Mutating an antibody Fv against a PRC-barrel domain protein

The target was a PRC-barrel domain protein from Bacillaceae: MRTFSLLKGLPVYELKSGEKIGDIYDLNISSSGIVKGILIKNGDFFRKSYMIRIENITDFGLDGVMVQDKKVLEPINSPDYTLEHKQSLTGKMIMSNKGDKLGLLEDVYFLEEMGTIVGYELTDGFFSDITEGKRVVKTADPPAIGKDAIIVNVKTT

The starting antibody Fv, numbered sequentially along each chain, was: VH: QVQLVQSGAEVKKPGSSVKVSCKASGGTSIVYSIHWVRQAPGQGLEWMGGIFIIFEVPDYNQRFKGRVTITADESTSTAYMELSSLRSEDTAVYYCARSDKVFFQITIFDYWGQGTLVTVSS VL: DIVMTQTPLSLSVTPGQPASISCRSSQSLQLLTGEISLHWYLQKPGQSPQLLIYFASKRASGVPDRFSGSGSGTDFTLKISRVEAEDVGVYYCMQSRQRPPTFGQGTKLEIK

Computed backbone of the complex, before any changes:
Amino acid sequence: MRTFSLLKGLPVYELKSGEKIGDIYDLNISSSGIVKGILIKNGDFFRKSYMIRIENITDFGLDGVMVQDKKVLEPINSPDYTLEHKQSLTGKMIMSNKGDKLGLLEDVYFLEEMGTIVGYELTDGFFSDITEGKRVVKTADPPAIGKDAIIVNVKTT
Amino acid sequence: QVQLVQSGAEVKKPGSSVKVSCKASGGTSIVYSIHWVRQAPGQGLEWMGGIFIIFEVPDYNQRFKGRVTITADESTSTAYMELSSLRSEDTAVYYCARSDKVFFQITIFDYWGQGTLVTVSS
Amino acid sequence: DIVMTQTPLSLSVTPGQPASISCRSSQSLQLLTGEISLHWYLQKPGQSPQLLIYFASKRASGVPDRFSGSGSGTDFTLKISRVEAEDVGVYYCMQSRQRPPTFGQGTKLEIK
Repeated sequence: MRTFSLLKGLPVYELKSGEKIGDIYDLNISSSGIVKGILIKNGDFFRKSYMIRIENITDFGLDGVMVQDKKVLEPINSPDYTLEHKQSLTGKMIMSNKGDKLGLLEDVYFLEEMGTIVGYELTDGFFSDITEGKRVVKTADPPAIGKDAIIVNVKTT
Repeated sequence: QVQLVQSGAEVKKPGSSVKVSCKASGGTSIVYSIHWVRQAPGQGLEWMGGIFIIFEVPDYNQRFKGRVTITADESTSTAYMELSSLRSEDTAVYYCARSDKVFFQITIFDYWGQGTLVTVSS
Repeated sequence: DIVMTQTPLSLSVTPGQPASISCRSSQSLQLLTGEISLHWYLQKPGQSPQLLIYFASKRASGVPDRFSGSGSGTDFTLKISRVEAEDVGVYYCMQSRQRPPTFGQGTKLEIK
């Protein structure tokens, strides 16, 4: 299990050659709340951006992410969502399916195998983050990701 | 303060299974993992696997090749470790230990349970 | 798996004297951040292990300042400046740079 904050800035290596392909700068997240892949910037002078699909990642290490072959690099097409860039999700309101405001999105918890998001890390605001720490909302169901909010299903008990 | 309380000692026959519980209490962290580390008599420490309580997502040491099953019950803050197809060399003290979200990618065991002796004998 | 090797395996020390325990890893434990993913635990007689040092050199909460850790790359040292009777037990180093986390064999500290 990973978070984006722990992946951000990590290098990506090709196992075939030992070559560094680039650095992770964001995630590609589908409208159904699945991490489809990682977004990387090439280490070259021009720093071109690429996507690597989650299923083409061989290993998620502490110091880097491994792929078998740099053929897995794809151009970034029309974007789904990202956490920090185009169609950004960070700072969006997380709301329950009953209309309760739960907090602002700070980070996501996801499984490496399929990119399944299992939880959302939330912030209530500047002062709350300093004194009380961040909250986590777990999810078992696909969210509804919209322009202004992310709707998650919660069970009331 | 954080406490980890484990279930009591067990005596088992070869070929059977054992399930050890670890109840976490205290502290302020919402995201943490509970890990299982065993110690055979007169031997060192061996990591078996762990689980994030809130997400109920396990992680395993491949050495145990599907003999270990780690589960959690978030409502009781309890992790469970089940070891199947027991052998005499599985006789050990089984510890649970906590790793906080702050150390998420870097497993560091800041609190330990009291240990559970499992004896496997015919 | 990363192999952790401790030396000595047993150490007998007169109270008030220094002690030094070495730990060697089969691979570098340094992270890209510069942090060193090496940790030390003490298991006192009849007790569970307790965290002593993390990230090679940082003392856990409540650990006396007579305990210090150092090292880099593959070679690490735990030092006790003045051994006390309560320091008796088995000391383990552990790496968590790579899964699975692995421990050294342990170093038993006894009082002469």

All structures and binding effects described here were predicted by computation, not measured in a laboratory.

In trial 1, when heavy-chain I54->F and F55->P were applied in CDR-H2, predicted binding went down sharply. Heavy-chain I54 had rested on target V136, while the F55 ring had nestled among target M1, Y109, V118, G119, V136 and K138. The mutant could not be placed reliably. Proline removes that aromatic ring and constrains the backbone, a plausible cause, although this trial did not separate the mutations. The start remained the working design.

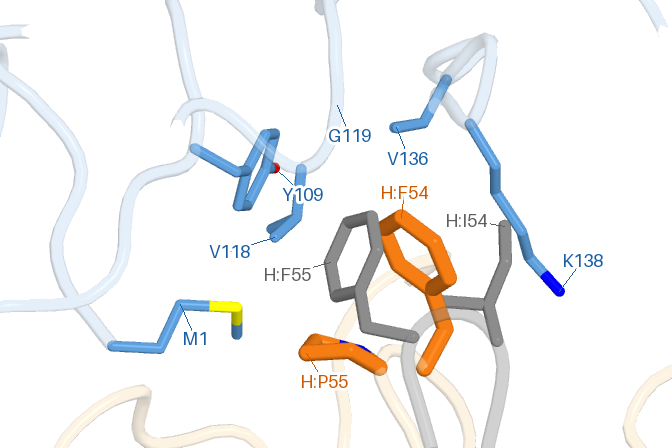
Heavy-chain I54->F and F55->P near target M1, Y109, V136 and K138, with old side chains gray, new ones orange and target residues blue. Dashes in these pictures mark polar contacts in a single prediction; the description keeps to bonds found in a majority of the models.

In trial 2, heavy-chain F103->T made the antibody a far better predicted binder than the working design. This CDR-H3 phenylalanine had made no lasting contact, whereas threonine hydrogen-bonded to the backbone of target M1 and touched target L6. Heavy-chain I30, V102 and I106 gained contacts with target V136, L6 and L62, respectively. Meanwhile, heavy-chain K101 lost its salt bridge to target E121, and heavy-chain F104 left target R2 and L6. The smaller residue probably let the loop settle differently. The mutation was carried forward.

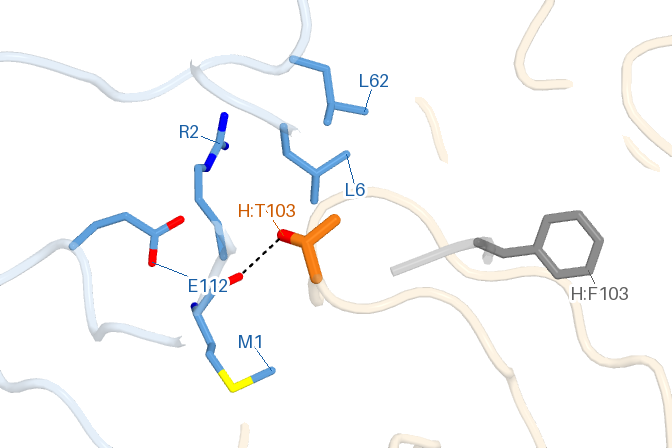
Heavy-chain F103->T near target M1, R2 and L6, with the old binder laid onto the new pose.

After heavy-chain I54->Q and light-chain R97->H in trial 3, the antibody was predicted to hold the target more loosely than the working design did. Glutamine gave up isoleucine's hydrophobic contact with target V136 and only grazed target K138. In CDR-L3, histidine, shorter than arginine and usually neutral, lost the salt bridge to target D63. Either loss could have mattered, and neither mutation was kept.

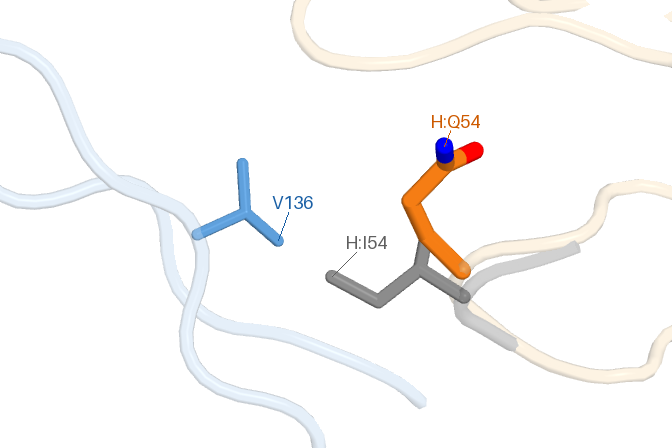
Heavy-chain I54->Q beside target V136.

When trial 4 applied heavy-chain F52->G and light-chain T33->N, predicted binding fell steeply. The CDR-H2 phenylalanine had lain against target M1, while the CDR-L1 threonine had merely brushed target D63. No dependable model of the complex emerged. Removing the ring seemed the likelier cause, since glycine has no side chain to cover a methionine. Both mutations were dropped.

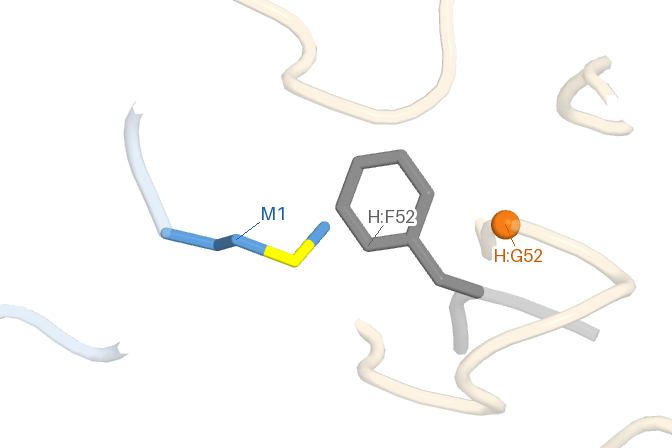
Heavy-chain F52->G beside target M1.

In trial 5, heavy-chain F52->I and light-chain L32->R made a poorer predicted binder than the working design. Isoleucine still touched target M1. Arginine preserved leucine's contacts with target P11 and D63, including the backbone hydrogen bond to D63, and added a bond to the backbone of target G9. However, heavy-chain T103 lost its hydrogen bond to target M1, perhaps reflecting a poorer fit there. The pair was discarded.

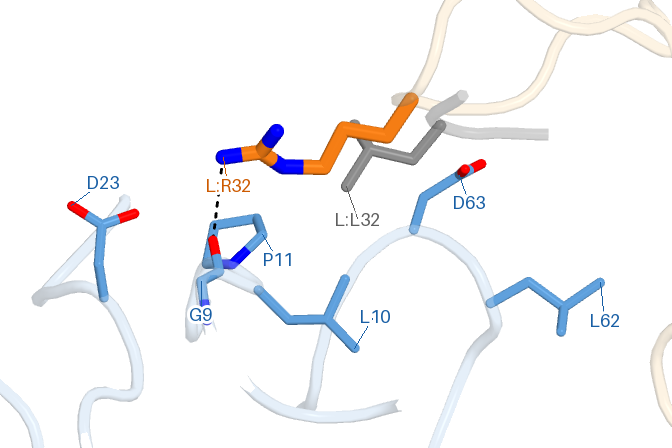
Light-chain L32->R near target G9, P11 and D63.

After heavy-chain F55->P alone in trial 6, the predicted hold on the target was far looser than the working design's. The broad packing against target M1, Y109, V136 and their neighbours gave way to a complex with no trustworthy arrangement. Proline was thus damaging by itself, whether through the lost ring or a distorted loop, and was not kept.

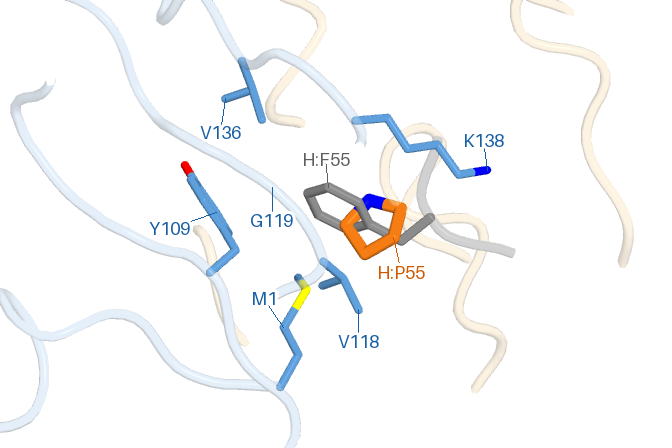
Heavy-chain F55->P among target M1, Y109, V118, G119, V136 and K138.

When heavy-chain V31->W and light-chain Q30->K were applied in trial 7, computed binding dropped greatly. The CDR-H1 valine had sat against target Y109, and the CDR-L1 glutamine had scarcely reached target D63. The mutant's placement was uncertain, so crowding by the much larger tryptophan remained only a possible explanation. The working design stayed unchanged.

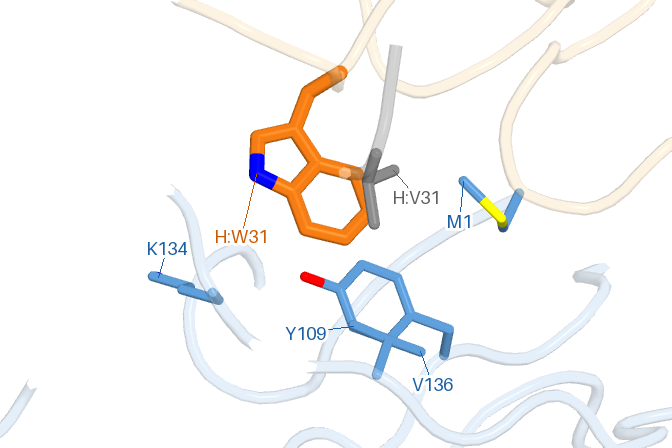
Heavy-chain V31->W near target M1, Y109, K134 and V136.

In trial 8, heavy-chain F52->I and T103->W made a far poorer predicted binder than the working design. Both original residues had contacted target M1, and the mutant had no reliable bound structure. Isoleucine had been part of a milder loss in trial 5, which cast suspicion on tryptophan. It lacked threonine's hydroxyl and, like the earlier phenylalanine, may have been too bulky. Neither mutation was retained.

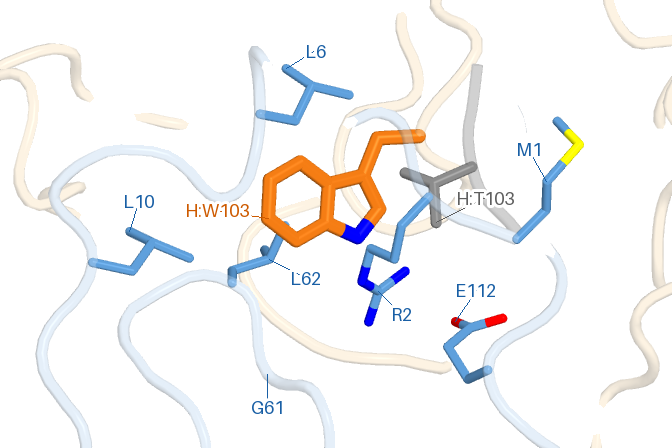
Heavy-chain T103->W near target M1, R2, L6 and L62.

After heavy-chain I54->F and I106->G in trial 9, the antibody was predicted to grip the target more tightly than the working design did. Where heavy-chain I54 had touched only target V136, phenylalanine lay along target V136, V137 and K138, and its backbone hydrogen-bonded to K138. Glycine in CDR-H3 surrendered most of the contact with target L62. Wider coverage of the target strand probably helped, although neither mutation was tested alone. Both were carried forward.

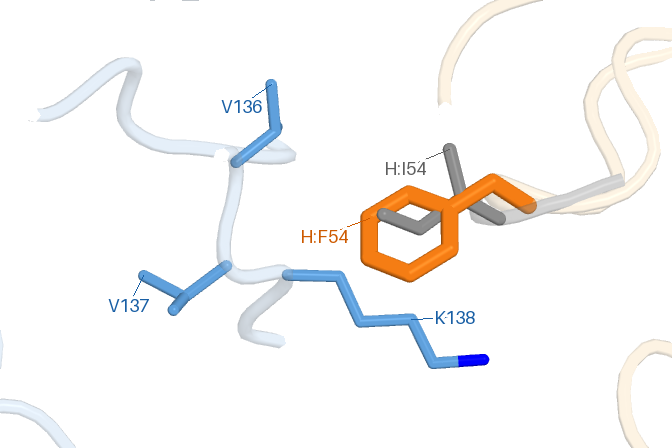
Heavy-chain I54->F beside target V136, V137 and K138.

When trial 10 applied heavy-chain Q105->R, predicted binding went down. This CDR-H3 glutamine had hydrogen-bonded to target R2 and leaned on target L62. Arginine kept the latter contact and gained a salt bridge to target D59 and a hydrogen bond to the backbone of target F60. It also put a positive charge beside target R2, and repulsion apparently outweighed those gains. Glutamine stayed.

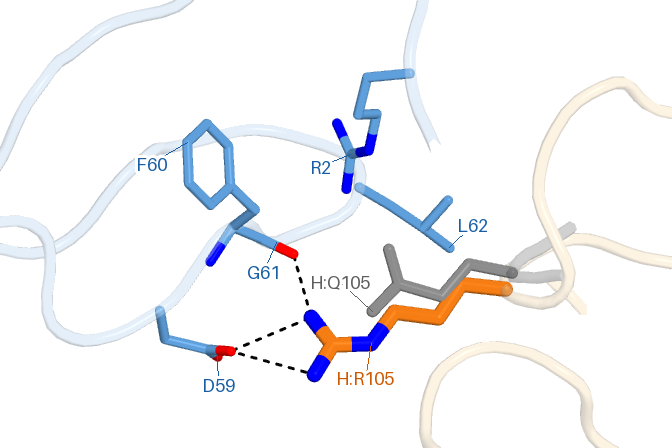
Heavy-chain Q105->R near target R2, D59, F60 and L62.

In trial 11, heavy-chain F52->S and light-chain L31->I gave a weaker predicted binder than the working design. The small, polar serine nearly lost the ring's contact with target M1, whereas isoleucine in CDR-L1 touched target L62 and D63 as leucine had. Serine therefore seemed the more likely cause. Both were set aside.

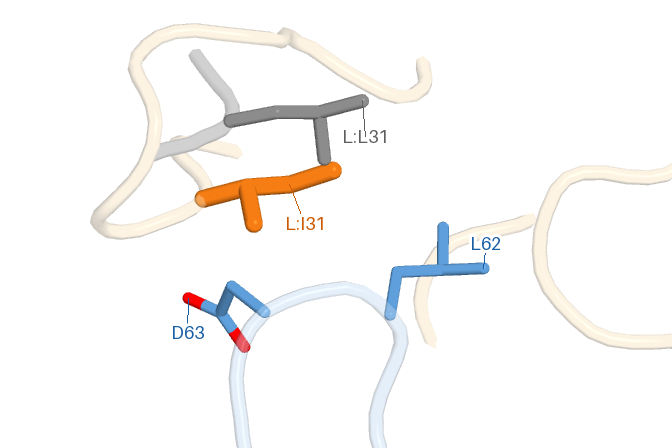
Light-chain L31->I beside target L62 and D63.

After heavy-chain F52->I and V102->Q in trial 12, the modelled hold was looser than the working design's. Isoleucine again maintained contact with target M1. Valine had touched target L6 and Y109, while glutamine stayed against Y109 and hydrogen-bonded to it but left L6. The new bond may not have repaid the loss of hydrophobic contact or of the aromatic ring. Neither mutation was kept.

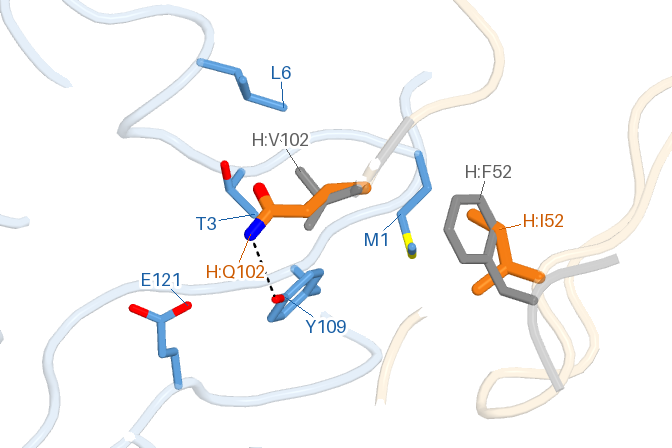
Heavy-chain F52->I and V102->Q near target M1, L6 and Y109.

When heavy-chain Q105->E and light-chain S37->I were applied in trial 13, predicted binding went up. Glutamate turned the hydrogen bond with target R2 into a salt bridge while still resting on target L62. The CDR-L1 serine had made no stable contact, and isoleucine only skimmed target L62. Charge pairing was the likelier explanation, consistent with trial 10, though it was not isolated. Both mutations entered the working design.

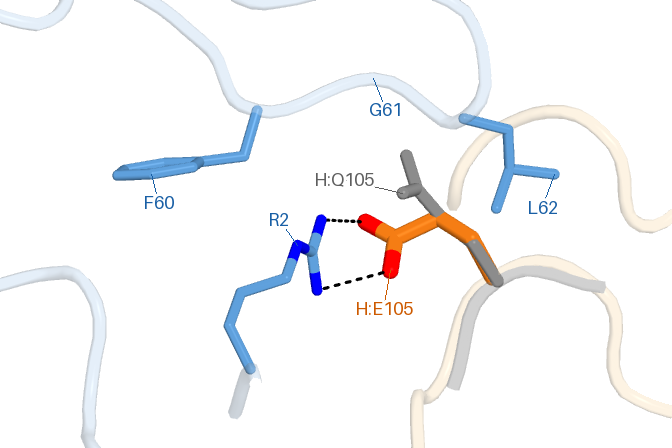
Heavy-chain Q105->E near target R2 and L62.

In trial 14, heavy-chain E105->F and light-chain L31->D made a poorer predicted binder than the working design. Phenylalanine lay against target R2, G61 and L62 but could not form the salt bridge. Aspartate still touched target L62 but placed a negative charge by target D63, where leucine had packed. These electrostatic costs probably outweighed the contacts regained by heavy-chain T103 with target M1 and L6, and by light-chain L32 with target P11. The pair was dropped.

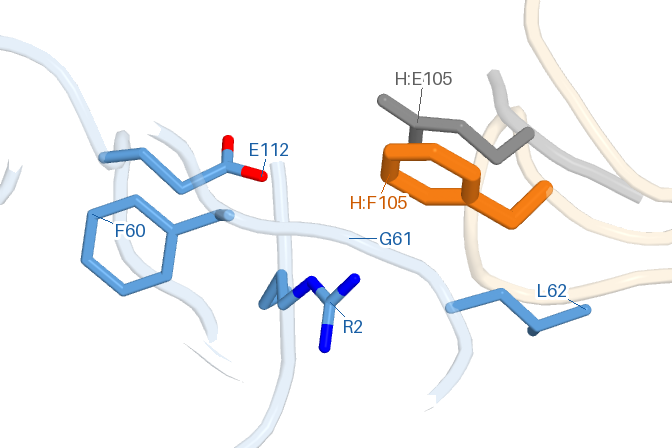
Heavy-chain E105->F near target R2, G61 and L62.

After light-chain L32->S in trial 15, the antibody was predicted to hold on about as tightly as the working design did. The backbone hydrogen bond to target D63 persisted, and serine exchanged leucine's packing on that residue for another hydrogen bond, apparently an even trade. Leucine was retained.

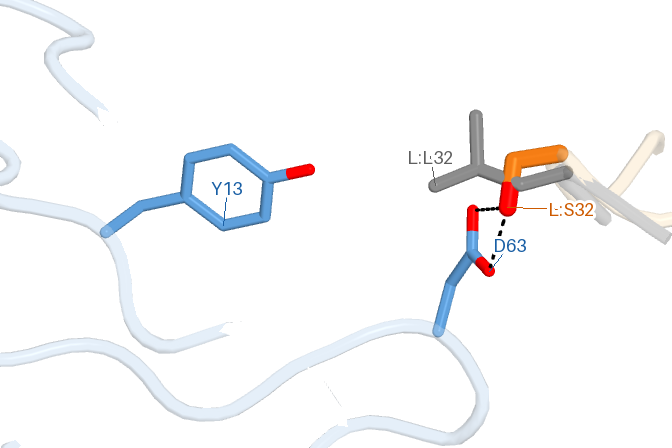
Light-chain L32->S near target Y13 and D63.

The best design came from trial 13 and was predicted to bind far better than the start. It carried heavy-chain I54->F, F103->T, Q105->E and I106->G, with light-chain S37->I: VH: QVQLVQSGAEVKKPGSSVKVSCKASGGTSIVYSIHWVRQAPGQGLEWMGGIFIFFEVPDYNQRFKGRVTITADESTSTAYMELSSLRSEDTAVYYCARSDKVTFEGTIFDYWGQGTLVTVSS VL: DIVMTQTPLSLSVTPGQPASISCRSSQSLQLLTGEIILHWYLQKPGQSPQLLIYFASKRASGVPDRFSGSGSGTDFTLKISRVEAEDVGVYYCMQSRQRPPTFGQGTKLEIK

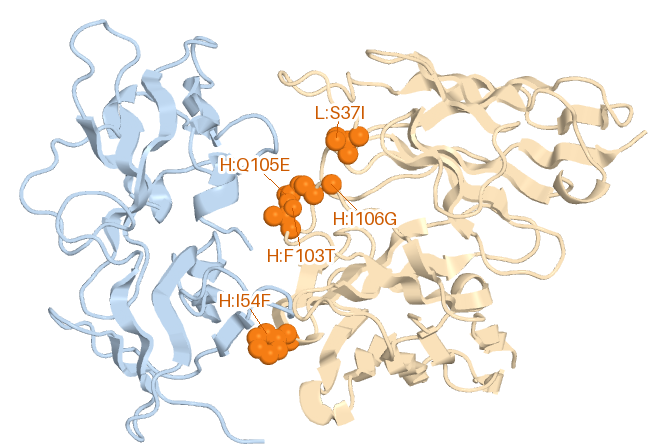
The final complex, with the target pale blue, the binder pale orange and side chains differing from the start as orange spheres.

Overall, the predictions favored hydrophobic coverage of target M1, Y109 and the strand from V136 to K138, supplied by aromatic heavy-chain F52, F54 and F55 and compact V31 and V102. They preferred threonine to a large ring at heavy-chain position 103, even though its direct contacts did not persist in the best design. They also favored complementary charges, with heavy-chain E105 facing target R2 and light-chain R97 facing target D63, and a nonpolar light-chain L31 against target L62. Light-chain position 32 bonded through its backbone and tolerated serine.

The predictions argued against proline at heavy-chain position 55 and a positive charge at heavy-chain position 105. Less certainly, because the mutations came in pairs, they disfavored shrinking heavy-chain F52, enlarging heavy-chain V31, putting glutamine at heavy-chain position 54 or 102, and placing a negative charge beside target D63.